# Sequence changes in a minibinder against an IPExxxVDY family protein

The target was an IPExxxVDY family protein from the Chryseobacterium group.

Target sequence: MKTKKLFLEEEEEENLNLGLLRLAQDLPAHELFFKINLLNSFKFTRIIDLVVQGTFFQYNFARFQAYHHLDKNCLQIISNKSEVSYKIKEQKELFNSETEMAYIFEELPDVDYLIKTSDYIDDFSLILLPENSAFNIQTFSLSSTNERYQLIKYYE

Starting binder sequence: MKYFEIDIDGVEYDIEYKSDDEASVSTDDSEASLKVENGSYKDSSSDGNFMLLLENDDFYIAEFENDVLITIYKEDGEIRIKIKKA

This is the structural model for those sequences.
């Protein structure tokens, strides 16, 4: 294998640059997004959930979307934890109660929200957050080979 | 089902509580509604002036032109409304 070749000519599917938002306090979504909307020129609204079908449960992940008209950039904030698990089949037995959480990224259980944008950005601090509400947004590069790539990038 | 009419700075808001899973809001210029079925939003609409959420059994309606947060909640079996301006 030679590693000295430049990546020229034909672009492969590029990595998806995500923001990882970790809350520093217990903020319900209505409080968080009301405050975000007060601080920013763009306004987030709740849109249709990101739905993942499991074998016995449907997992719904809340999504919030804002449109930044000046930059023509669509900003989407997606919960990393499912809101409520709904059975797609009969109820399980009482002893086997529902899984409490499904995560989009199980390896990142401390992340509350994922941030994606329609145009690439490398600095998520342009989204102003309420004072003392969250840690600095971490930039995370998601490989196009990751199993979650299609789900996050192309979910409509 | 419960209906509220409120006036904030000359703007009339018509707010309807239809059920524990469905609510709507309108003004002369804008409207939004939320229906939640099995935790998923259904038939929800927004023209970008409102954000509606159902969270912890309460409805939250954020209106962006006047920076108003309206909460529909239950207290002692009655449906009530609370208004907060930013």
């Amino acid at each position: 294998m030679k590693t000295k070749k430049l990546f020229l000519e034909e672009e492969e599917e590029e990595n998806l640059n995500l923001g990882l938002l970790r809350l520093a306090q217990d903020l319900p979504a209505h409080e968080l997004f009301f405050k975000i909307n007060l601080l920013n020129s763009f306004k987030f609204t709740r849109i249709i959930d990101l739905v993942v079908q499991g074998t016995f449960f449907q997992y719904n992940f809340a999504r919030f979307q804002a449109y930044h008209h000046l930059d023509k950039n669509c900003l989407q904030i997606i919960s990393n934890k499912s809101e409520v698990s709904y059975k797609i089949k009969e109820q399980k037995e009482l002893f086997n109660s529902e899984t409490e959480m499904a995560y989009i990224f199980e390896e990142l259980p401390d992340v509350d929200y994922l941030i994606k944008t329609s145009d690439y950005i490398d600095d998520f601090s342009l989204i102003l957050l309420p004072e003392n509400s969250a840690f600095n947004i971490q930039t995370f590069s998601l490989s196009s080979t990751n199993e979650r790539y299609q789900l996050i990038k192309y979910y409509e | 089902m419960k209906y509220f009419e409120i006036d904030i700075d000359g703007v009339e808001y018509d707010i309807e509580y239809k059920s524990d899973d469905e609510a709507s809001v309108s003004t002369d210029d804008s409207e939004a509604s939320l229906k939640v079925e099995n935790g998923s939003y259904k038939d929800s609409s927004s023209d970008g002036n409102f954000m509606l959420l159902l969270e912890n059994d309460d409805f939250y309606i954020a209106e962006f032109e006047n920076d108003v947060l309206i909460t529909i909640y239950k207290e002692d079996g009655e449906i009530r409304i609370k208004i907060k301006k930013a």

All structures and mutation effects were computed predictions, not measurements.

## 1. S46→T + L53→Q + E55→A

Binder S46 grazed target T45, L53 lay against target H30 and F64, and E55 hydrogen-bonded to target H30 and the backbone of target A29 and H30. The starting design was predicted to be by far the better binder, and it remained the parent, the best design so far. The variant could not be placed reliably. Alanine cannot form glutamate's side-chain hydrogen bonds, and glutamine may have been too polar for its aromatic neighbours.

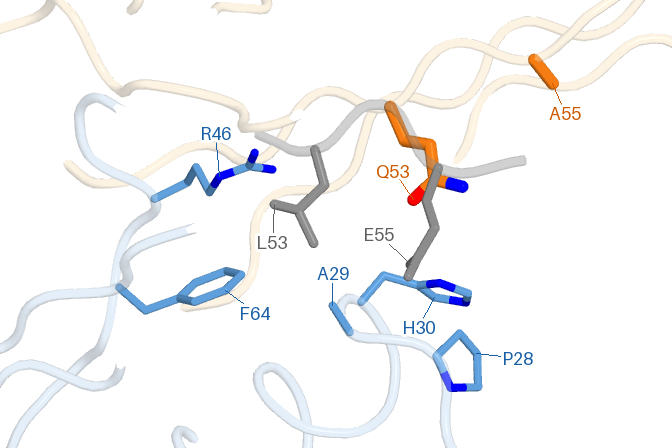
L53→Q + E55→A near target A29, H30 and F64, with old side chains gray, new ones orange and target residues blue. In every panel, a dashed line is a polar contact in that particular model; only those that persist from model to model count as bonds in the text.

## 2. S40→Q + M51→I + E55→L

Binder S40 brushed target D49, Q58 and N60, M51 contacted target F33, T45 and F64, and E55 bonded to the target helix at A29 and H30. The mutations made the binder much less potent in the prediction. No dependable complex emerged. Leucine removed the hydrogen-bond acceptors at 55, and branched isoleucine may have lacked methionine's reach.

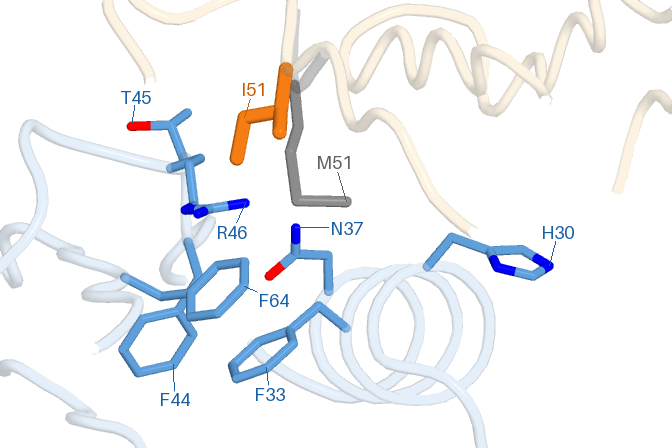
M51→I near target F33, T45 and F64.

## 3. N38→D + Y41→Q + M51→K

Binder N38 touched target Y86, Y41 both hydrogen-bonded to and rested on target R46, and M51 met target F33, T45 and F64. Predicted affinity was greatly lowered relative to the parent. The binding mode was unresolved. Possible causes were the loss of an aromatic face for the arginine and the arrival of a charge beside phenylalanines.

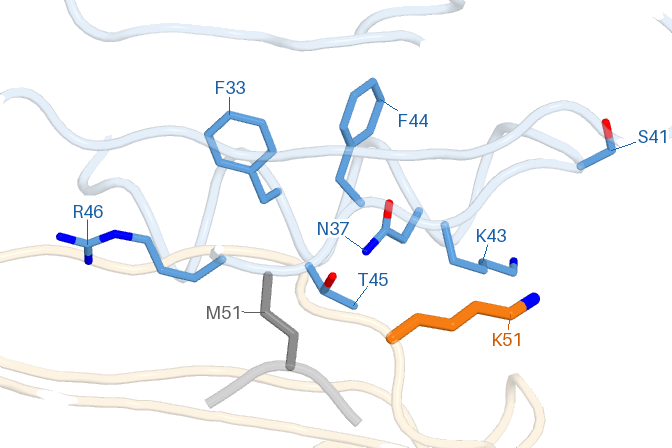
M51→K near target F33, T45 and R46.

## 4. M51→A + Y60→S + D67→L

Binder M51 lay against target F33, T45 and F64, Y60 against target H30, and D67 against target L38. The combination was predicted to be highly detrimental to binding. The variant found no clear position on the target, perhaps because shrinking two large side chains left gaps along the target helix.

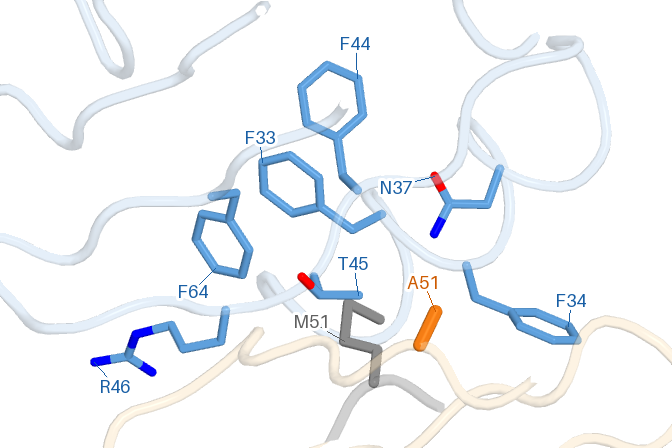
M51→A near target F33, T45 and F64.

## 5. G39→A + S40→D + Y41→F

The backbone of binder G39 hydrogen-bonded to target N60, S40 skimmed target D49, Q58 and N60, and Y41 engaged target R46. The variant was expected to bind much more loosely than the parent. Its placement was uncertain. Phenylalanine lacks the hydroxyl that can bond to arginine, and alanine may have restricted the loop at 39.

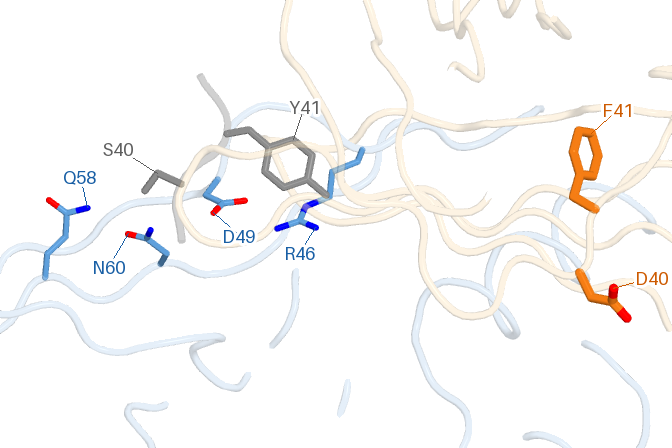
Y41→F + S40→D near target R46, D49 and N60.

## 6. Y41→L + F50→L + L53→K

Binder Y41 held target R46, F50 grazed target T45, and L53 contacted target H30 and F64. Computed affinity declined sharply, and no reliable complex was obtained. Leucine offered the arginine neither ring nor hydroxyl, while lysine may have been costly to bury at 53.

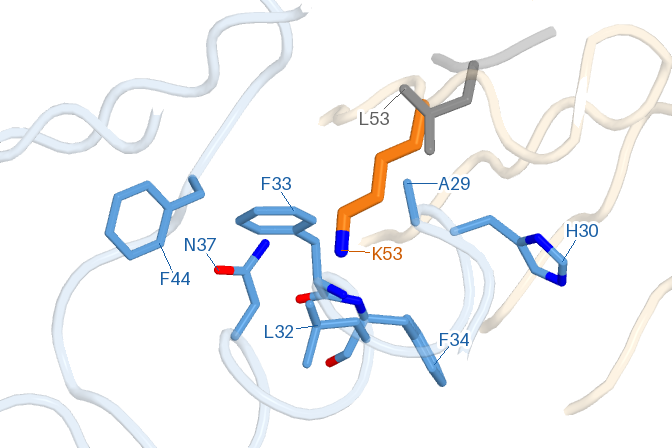
L53→K near target H30, F33 and F34.

## 7. L53→K + E55→S + Y60→F

Binder L53, E55 and Y60 all converged on target H30. The parent was predicted to outperform this variant by a wide margin. The new contacts could not be established. Serine was probably too short to reproduce glutamate's hydrogen bonds, although the lysine and the missing tyrosine hydroxyl could also have contributed.

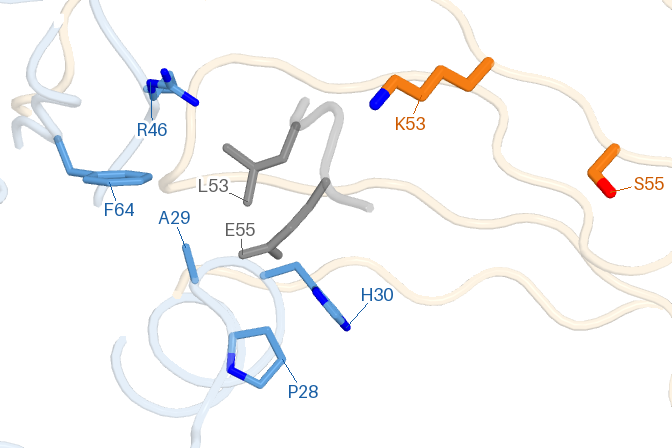
L53→K + E55→S near target A29, H30 and F64.

## 8. S40→D + E63→D + D67→R

Binder S40 lightly touched target D49, Q58 and N60, E63 had no consistent contact, and D67 lay against target L38. The mutations rendered the binder more potent in the prediction, and the variant became the parent.

D40 rested on target I48, D63 grazed target F34, and R67 kept the contact with target L38. Binder F64 gained target F34 and L38, and the L54 backbone bonded to target R46. Three binder contacts disappeared: N38 with target Y86, G39 with target N60, and M51 with target T45. The binder apparently shifted to cover the hydrophobic helix face better, though no single mutation could be credited. S40→D had also appeared in variant 5, which suggested that its companions there caused that decline.

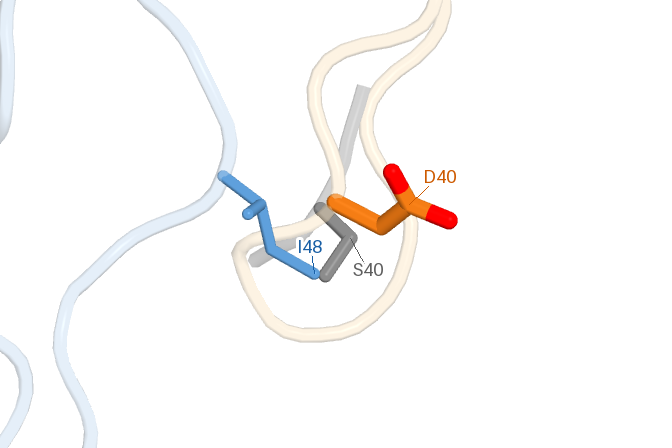
S40→D beside target I48, with the earlier binder overlaid on the new pose.

## 9. G39→N + D43→P + L69→Y

Binder G39 shared a backbone hydrogen bond with target D49, D43 brushed target T45, and L69 contacted target F34. Predicted affinity was lowered, so the parent was kept.

N39 bonded to and leaned on target Y86, P43 grazed target R46, and Y69 stayed on target F34, joined by binder M51 and Y60. However, binder K84 lost its salt bridge to target E31, L53 lost target F64, and A86 lost target F34. These losses may have outweighed the gains, and proline may have distorted its strand.

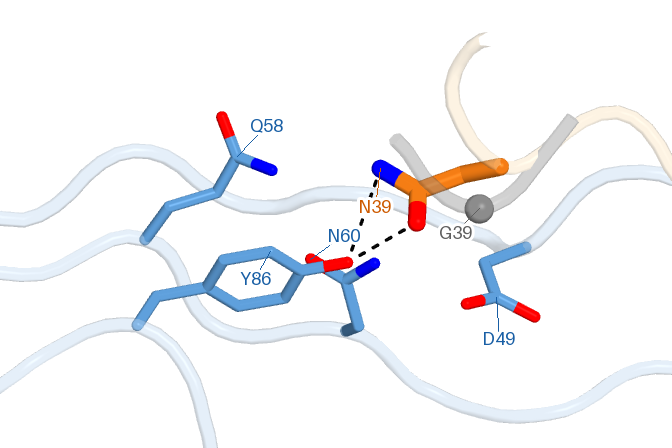
G39→N near target D49, N60 and Y86.

## 10. L53→V + L54→A + E55→Q

Binder L53 contacted target H30, R46 and F64, and the L54 backbone bonded to target R46. E55 bonded to target A29 and H30 but lay near the like-charged target E83. The mutations were predicted to be strongly detrimental, and the variant had no trustworthy pose. Any relief from charge repulsion was apparently insufficient. Glutamine may suit the backbone NH groups at a helix start less well than glutamate, and valine has less reach than leucine.

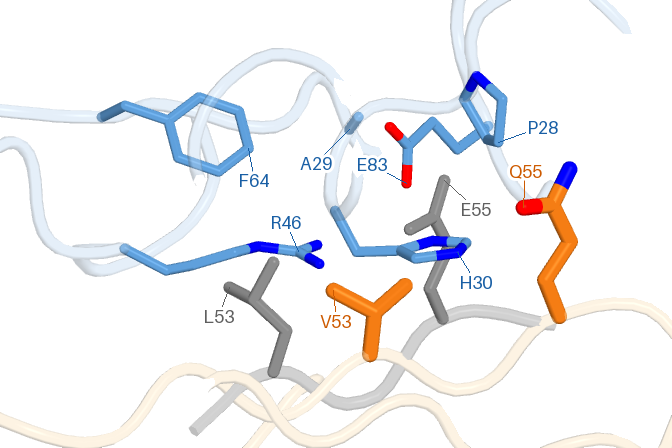
E55→Q + L53→V near target A29, H30, F64 and E83.

## 11. Y41→F + V68→Y + L69→A

Binder Y41 bonded to target R46, V68 skimmed target F34, and L69 lay against that same ring. The variant was modelled as binding far more loosely than the parent. Its orientation was unresolved. The tyrosine hydroxyl was lost again, and alanine probably left target F34 less covered.

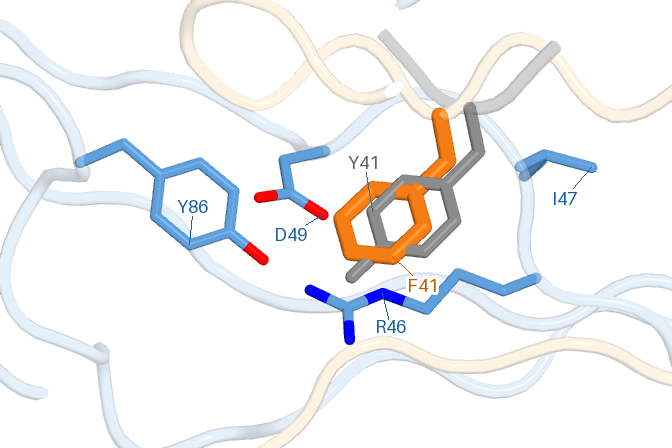
Y41→F near target R46, I47 and D49.

## 12. Y41→D + L69→K + A86→S

Binder Y41 engaged target R46, while L69 and A86 both contacted target F34. Predicted affinity fell steeply, with no credible complex. Aspartate could in principle pair with arginine, but lacks tyrosine's reach and flat surface. Two more polar residues beside target F34 were probably also unfavorable.

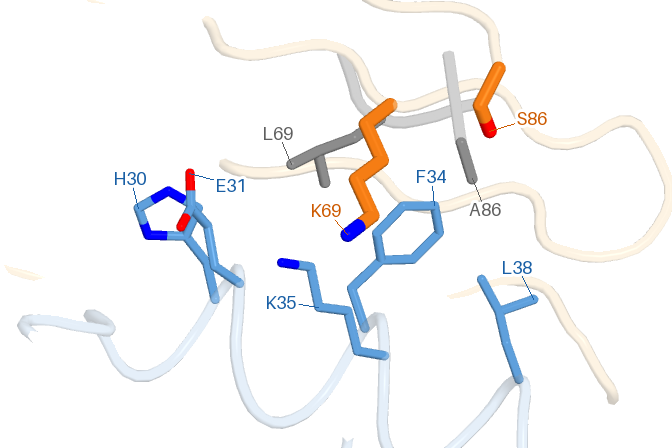
L69→K + A86→S near target E31, F34 and L38.

## 13. D40→S + M51→W + L53→P

Binder D40 contacted target I48, M51 contacted target F33, and L53 met target H30, R46 and F64. The parent was predicted to remain much the better binder.

W51 reached target H30, F33, T45 and F64, but P53 only brushed target H30, and S40 only skimmed target D49, V51 and N60. Tryptophan's broader contact evidently did not compensate, possibly because proline both removed leucine's packing and disrupted the strand.

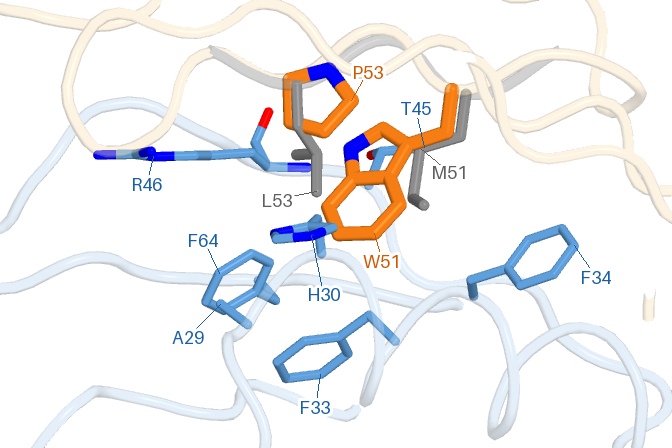
M51→W + L53→P near target H30, F33, T45 and F64.

## 14. M51→W + Y60→R + L69→K

Binder M51, Y60 and L69 rested on target F33, H30 and F34, respectively. The variant was predicted to be far less potent than the parent and could not be positioned with confidence. Two positive charges against a largely aromatic surface were a plausible cause, as was tryptophan's bulk.

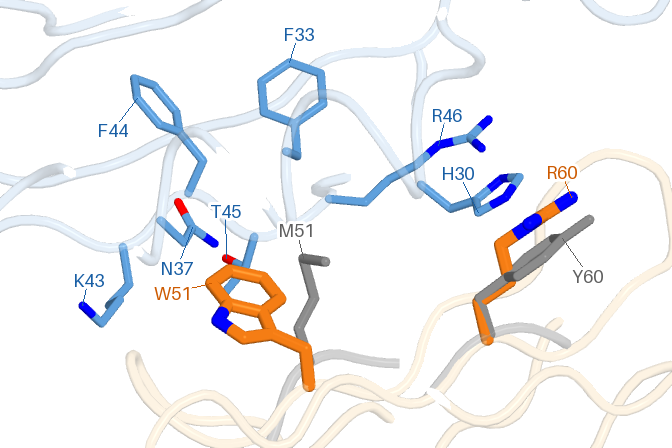
M51→W + Y60→R near target H30, F33 and R46.

## 15. F4→Y + K35→L + R80→K

None of these binder residues contacted the target consistently. Predicted affinity was raised, and the variant became the parent.

The new side chains likewise made no persistent contact. Binder E55 gained packing against target H30, while L54 lost its backbone bond to target R46. These changes did not clearly explain the gain, which may have arisen indirectly through the binder's fold.

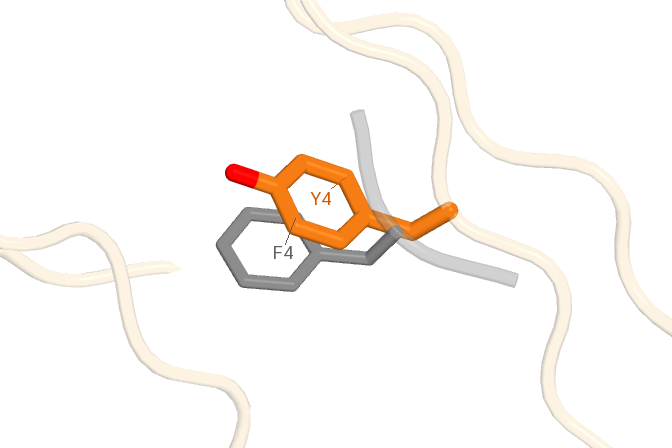
F4→Y, with no target residue close enough to be drawn.

## 16. F50→L + N56→G + D58→N

Binder F50, N56 and D58 had no lasting target contacts. The mutations were predicted to be detrimental to binding, and the parent was retained.

The replacements also stayed clear of the target, but binder Y41 lost target I47, M51 lost target F33, and L53 lost target F64. The mutations may have altered the support for the strand carrying M51 and L53.

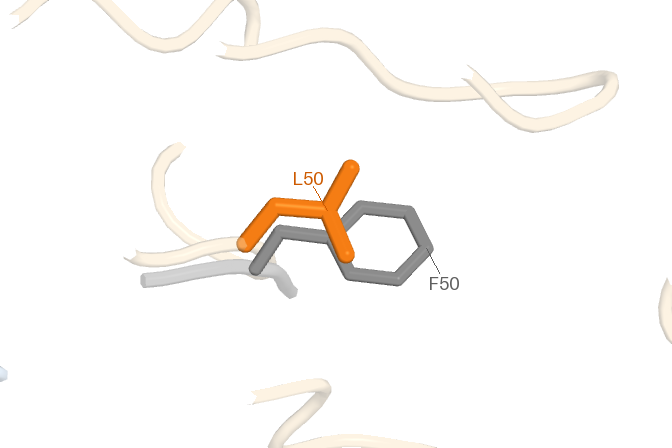
F50→L, with no target residue close enough to be drawn.

## Final design and target preferences

The best design was variant 15, carrying F4→Y + K35→L + S40→D + E63→D + D67→R + R80→K. It had a confidently modelled interface and was predicted to bind far better than the starting design.

Final binder sequence: MKYYEIDIDGVEYDIEYKSDDEASVSTDDSEASLLVENGDYKDSSSDGNFMLLLENDDFYIADFENRVLITIYKEDGEIKIKIKKA

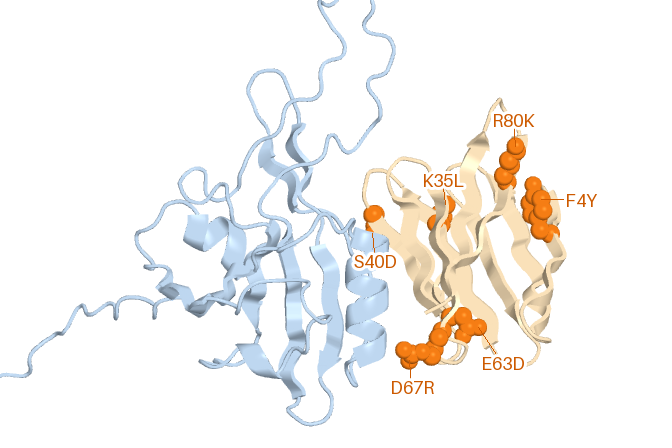
The final complex, with the target pale blue, the binder pale orange and side chains differing from the start as orange spheres.

The predictions favored hydrophobic cover for the target helix: binder M51 on target F33, and A62, F64, L69 and A86 around target F34, with F64 and R67 reaching target L38. Around target H30 they favored leucine at binder position 53, tyrosine at 60 and glutamate at 55, which also bonded to the helix backbone.

On the neighbouring target loop, the favored arrangement placed binder Y41, with its ring and hydroxyl, on target R46, D40 against target I48, and the G39 backbone against target D49. Binder K84 added a salt bridge to target E31.

Every variant that replaced binder Y41, M51, L53, E55, Y60 or L69 had lower predicted affinity, although none of these mutations was tested alone. The predictions therefore favored keeping those residues, and avoiding charges or small side chains on the aromatic patch and prolines within the binding strands.